Interviewer: An arginine in a loop stands out at this site, among aromatic, aliphatic and acidic neighbours. It belongs to the target, a nuclear transport factor 2 family protein from Alphaproteobacteria.

The target sequence is: MTATNPIDRMYDAFATGDVDTIRACFTPDARVWHSFDGDAQDVATAAQAWEALFAHSQERTVGDIRRQATADGFVQQHMFALRLPSGERKAWAVCIVVRIENGLIARLDEYIDRAGALPVGEGTLATPGF

The starting nanobody, numbered sequentially along its chain, is: QVQLQESGGGLVQAGGSLRLSCAASGYTVSVAENGWYRQAPGKEREFVAAIFSSGRTNYADSVKGRFTISRDNAKNTVYLQMNSLKPEDTAVYYCAASLDYLGVANYWGQGTQVTVSS

Predicted starting complex, target first:
Amino acid sequence: MTATNPIDRMYDAFATGDVDTIRACFTPDARVWHSFDGDAQDVATAAQAWEALFAHSQERTVGDIRRQATADGFVQQHMFALRLPSGERKAWAVCIVVRIENGLIARLDEYIDRAGALPVGEGTLATPGF
Amino acid sequence: QVQLQESGGGLVQAGGSLRLSCAASGYTVSVAENGWYRQAPGKEREFVAAIFSSGRTNYADSVKGRFTISRDNAKNTVYLQMNSLKPEDTAVYYCAASLDYLGVANYWGQGTQVTVSS
């Protein structure tokens, strides 16, 4: 009951920018895939892009989580939001398909339209049409 | 701190070839999304080609089959090989980099002029 889903641990570490904790949420041979790239990558490669995101953003949050179990993991829909150095806030509607092995992420497929960022009002994320 | 410097532009006859180079510093090209964009006078900047961290590439329909993006990780340099050039390829070509997967950390070079004469 006290065990935290590895995706929740990963996104908590996104909020703090703790890349080492994020990587520890994955199995050694885990693959990360994004809908805009089309090819899976190892976690070390994905982590470098996360480091760049963290260096150029603040107040990273995951909200509006909806999770549906699958045979070997789950599907999760959520909103991901951040603040740019300019003070502008942006959010994206995200869907991930996750495979879990031994309590760790073995595969993460992320569906996101990077060009489809939603405007975020002062202090509040926009509610998506899910 | 991040810098992108294009070179290799110039005047070339239609049907000819040019190779553009983009020397990058302040980041590692193999872990970023790198691309080429172009802007003709009086037009909006348009996408030409991209190479993702995985090595996968993508091209605008207007250049597919004629242009090739590549990178040399040892030189931290991105290339655009442009073959079968046409007058409509005349533009300022910009090297671009996105260091994160969401495209919030974006950088541009100063541009290099490519002029294709008939």

How do they meet?

Designer: Every structure and binding outcome here is computed, and none has been tested experimentally. The arginine, R114, forms a salt bridge with binder E33 in CDR1. CDR2 meets the target's acidic loop around D37, while CDR3 lies against a helix and hydrophobic strand residues.

Interviewer: What happens with V31W+D100I?

Designer: V31 in CDR1 grazes target Q48, and D100 in CDR3 rests against A52 and L53 on the same helix. The design is predicted to bind worse. No reliable pose emerges, so added bulk and lost charge are both possible causes.

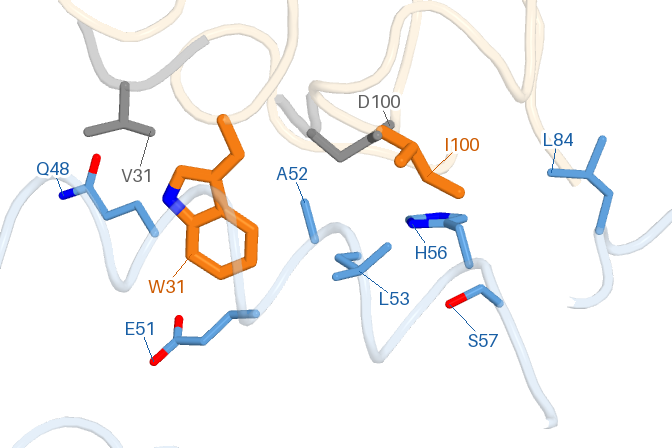
V31W+D100I near target Q48, A52 and L53, with old side chains gray, new ones orange and target residues blue. The close-ups each come from a single predicted structure, whose polar contacts are dashed; a bond that most other predictions lack is treated as absent in the text.

Interviewer: And Y101Q+V104L, in CDR3?

Designer: Y101 packs against target H34, F36, W50 and L53, its backbone hydrogen-bonding to R114, while V104 touches L84. This design is predicted to bind better and becomes the parent sequence. Q101 keeps only F36 and L53, but L104 reaches L53, L82 and L84. Wider hydrophobic coverage may help, though the substitutions cannot be credited separately.

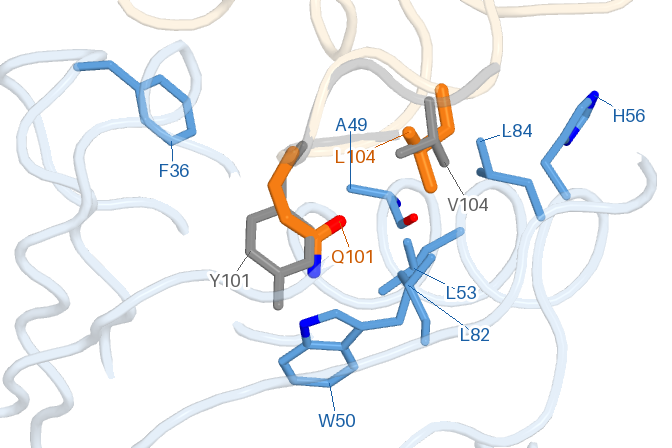
Y101Q+V104L among target F36, W50, L53, L82 and L84.

Interviewer: What about L99V+L104K?

Designer: L99 in CDR3 skims target Q48, A49 and A52, and L104 sits on its three leucines. The design is predicted to bind far worse, with no dependable pose. Burying a charged lysine among leucines would plausibly be costly.

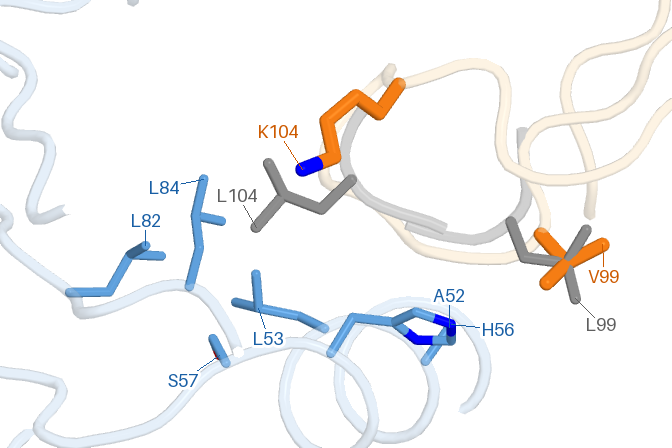
L99V+L104K laid onto the parent's pose, near target A52, L53, L82 and L84.

Interviewer: How does Q101R+A105P+N106D fare?

Designer: In CDR3, Q101 touches target F36 and L53, A105 touches H56, and N106 has no lasting contact. Predicted binding is much worse, and the pose is unresolved. Arginine may suit the aromatic pocket poorly, or proline may distort the loop.

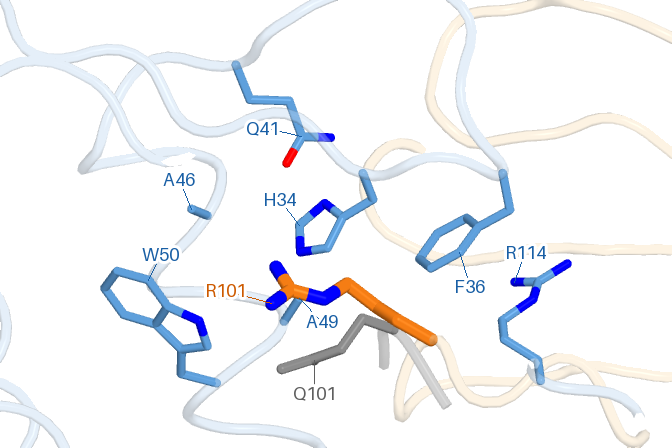
Q101R near target H34, F36, W50 and R114.

Interviewer: What does E33L+S54L do?

Designer: E33 holds the salt bridge to target R114, and S54 in CDR2 hydrogen-bonds to D37 and touches D39. This design is predicted to bind far worse. L33 contacts target F130 instead, and L54 keeps only D39. Leucine side chains cannot make those polar interactions, which likely explains the loss.

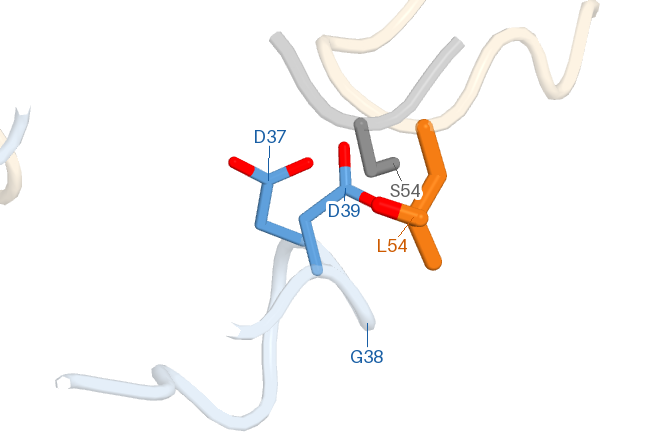
S54L beside target D37, G38 and D39.

Interviewer: And V31Q+L104S?

Designer: V31 now rests on target T45 and Q48, and L104 on L53, L82 and L84. The prediction is for much worse binding, without a trustworthy pose. A small polar serine probably leaves the leucine patch poorly covered, though Q31 may contribute.

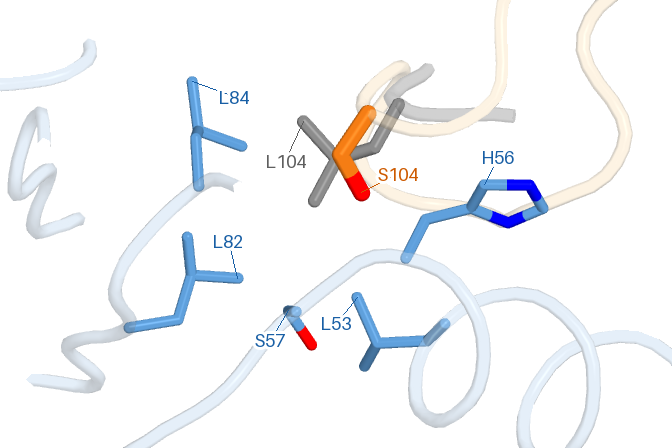
L104S near target L53, L82 and L84.

Interviewer: What comes of F52N+D100M?

Designer: F52 in CDR2 lies against target D37, and D100 against A52 and L53. The design is predicted to bind far worse, and its placement is uncertain. Losing the ring may matter, or the aspartate may have a role its contacts don't reveal.

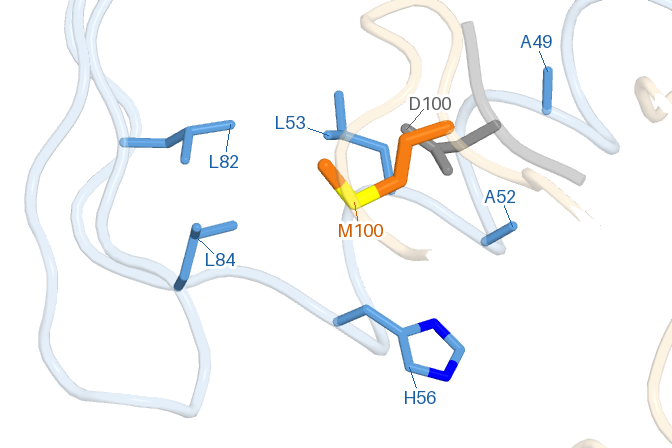
D100M near target A49, A52, L53 and H56.

Interviewer: How about S53V+G103R?

Designer: S53 in CDR2 hydrogen-bonds to target D37 and Q41, while G103 in CDR3 has no regular partner. Binding is predicted to be better, and both substitutions join the parent sequence. V53 bonds to D37 through its backbone, and R103 packs against R114 despite their like charges. Binder S54 also gains target G38, and L104 gains H56. Arginines can stack their flat ends, so added packing may outweigh repulsion, but neither substitution is isolated.

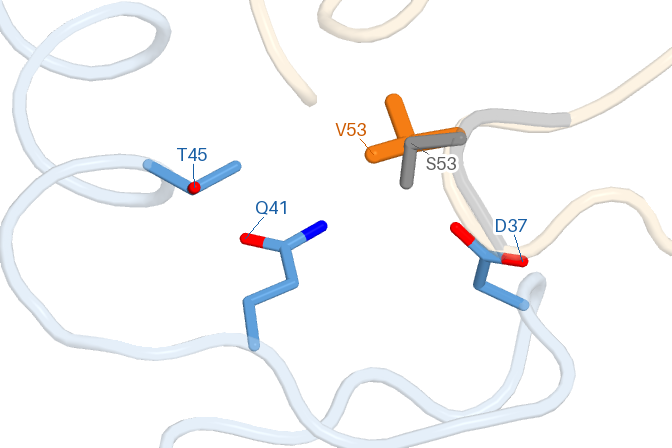
S53V beside target D37, Q41 and T45.

Interviewer: What follows from F52S+S54N+R103H?

Designer: F52 covers target F36 and D37, S54 hydrogen-bonds to D37 and G38, and R103 leans on R114. This one is predicted to bind far worse. S52 bonds to D37 and H103 to R114, but N54 merely touches D37 and D39. Binder V53 loses its bond to D37, and binder R56 its bond to the F36 backbone. The new bonds apparently cannot replace CDR2's original fit.

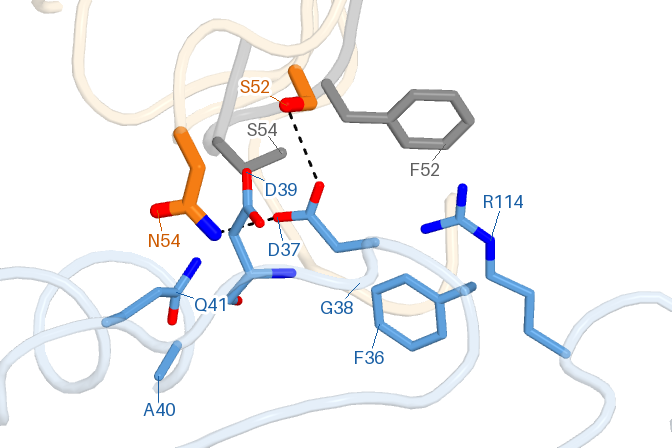
F52S+S54N along target F36, D37, G38 and D39.

Interviewer: And E33P+L99F?

Designer: E33 pairs with target R114, and L99 just brushes A49 and A52. Much worse binding is predicted, with no convincing pose. Proline cannot form the salt bridge, a likely cause, although it could also disturb the backbone, and F99 adds bulk.

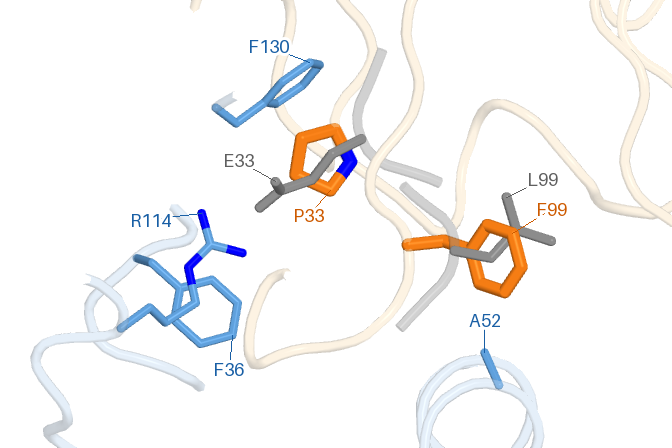
E33P+L99F near target F36, A52, R114 and F130.

Interviewer: What is the result of V53N+L104N?

Designer: The V53 backbone bonds to target D37, and L104 contacts L53, H56 and L84. The design is predicted to bind far worse. N53 bonds to target Q41, while N104 keeps L84 and bonds to K90. Binder R56 and L99 gain contacts, but S54 loses bonds to D37 and V31 leaves T45. The polar replacements seem to shift the binder into a poorer fit.

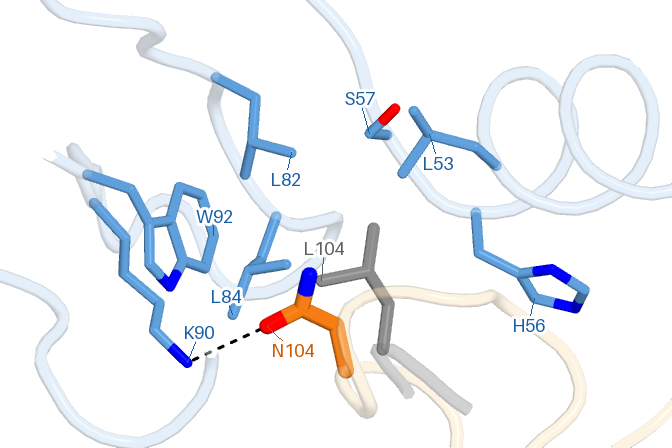
L104N near target L53, H56, L84 and K90.

Interviewer: What about F52L+V53S?

Designer: F52 spans target F36 and D37, with V53 backbone-bonded to D37. Predicted binding is worse. L52 keeps only D37, and S53 bonds to Q41. Binder L104 gains target W92, but S54 loses G38 and R56 loses its bond to F36, suggesting a looser hold on the loop.

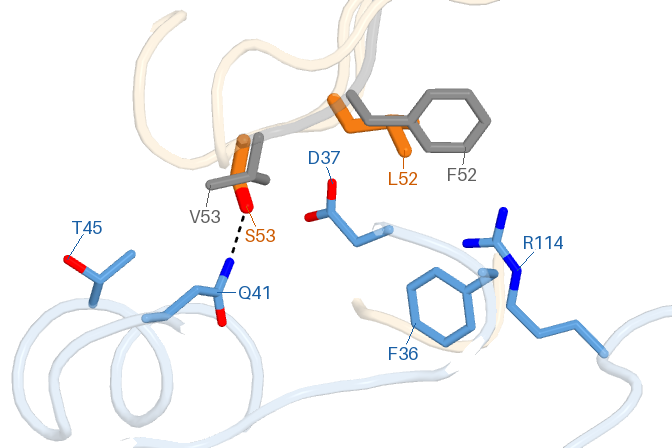
F52L+V53S beside target F36, D37 and Q41.

Interviewer: How does V31T+N58D+L104V do?

Designer: V31 touches target T45 and Q48, N58 in CDR2 has no persistent contact, and L104 touches L53, H56 and L84. The design is predicted to bind better, so it becomes the parent sequence. T31 keeps both neighbours, D58 stays unengaged, and V104 retains only L84. Binder Q101 trades target A49 and L53 for H34. These contacts don't explain the gain, though they suggest leucine's extra reach is dispensable.

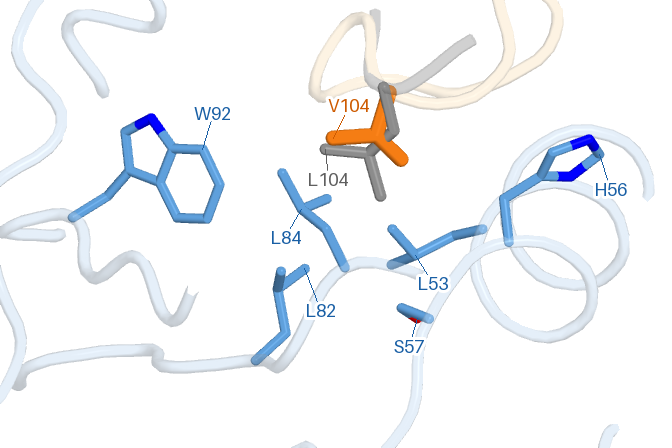
L104V near target L53, H56, L82 and L84.

Interviewer: And V53L+L99Y?

Designer: V53 bonds to target D37 and here packs against Q41, while L99 lightly touches Q48, A49 and A52. The prediction is far worse binding. The new leucine only grazes target Q41 and T45, Y99 rests on A52, and binder T31 loses T45. The larger side chains may push the surfaces apart.

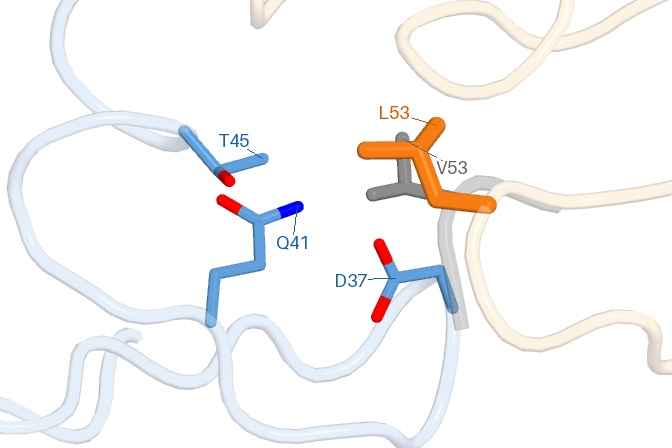
V53L beside target D37, Q41 and T45.

Interviewer: What happens with V53P+S54T+R56G?

Designer: In CDR2, V53 and S54 both bond to target D37, and R56 bonds to the F36 backbone. This design is predicted to bind worse. P53 makes only glancing contacts, T54 keeps a bond to D37 but loses the backbone one, and G56 makes no stable contact. The thinner hydrogen-bond network is the likely reason.

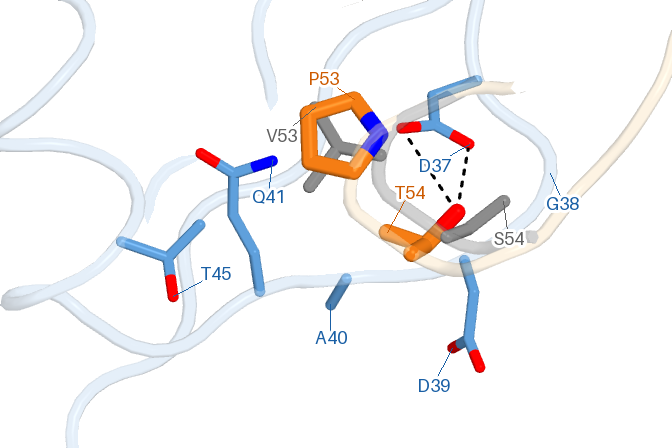
V53P+S54T near target D37, G38, D39 and Q41.

Interviewer: Which design is best overall?

Designer: It carries V31T+S53V+N58D+Y101Q+G103R, with position 104 back at valine. It is predicted to bind far better than the start, with a confidently modelled interface.

Its sequence is: QVQLQESGGGLVQAGGSLRLSCAASGYTVSTAENGWYRQAPGKEREFVAAIFVSGRTDYADSVKGRFTISRDNAKNTVYLQMNSLKPEDTAVYYCAASLDQLRVANYWGQGTQVTVSS

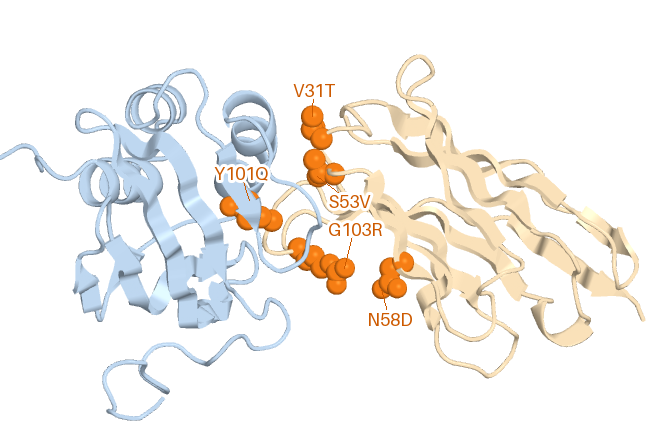
The final complex, with target pale blue, binder pale orange and side chains differing from the start as orange spheres.

Interviewer: So what does this target want from a binder?

Designer: The predictions favor an acid at binder position 33 to pair with target R114, with R103 packing alongside. Against target residues 36 to 41, they favor aromatic F52, compact V53, and the hydrogen bonds of S54 and R56.

In CDR3, they favor valine or leucine at 104 against target L84. The best design also has D100 against the helix, Q101 at target H34, L102 on L53, F80 and W92, and A105 and Y107 at H56, though L102 and Y107 are never varied.

They disfavor designs with polar or charged residues at 104, nonpolar ones at 33 or 100, larger ones at 54, or replacements for F52 or L99. Since the substitutions always come in groups, each of these preferences is an inference.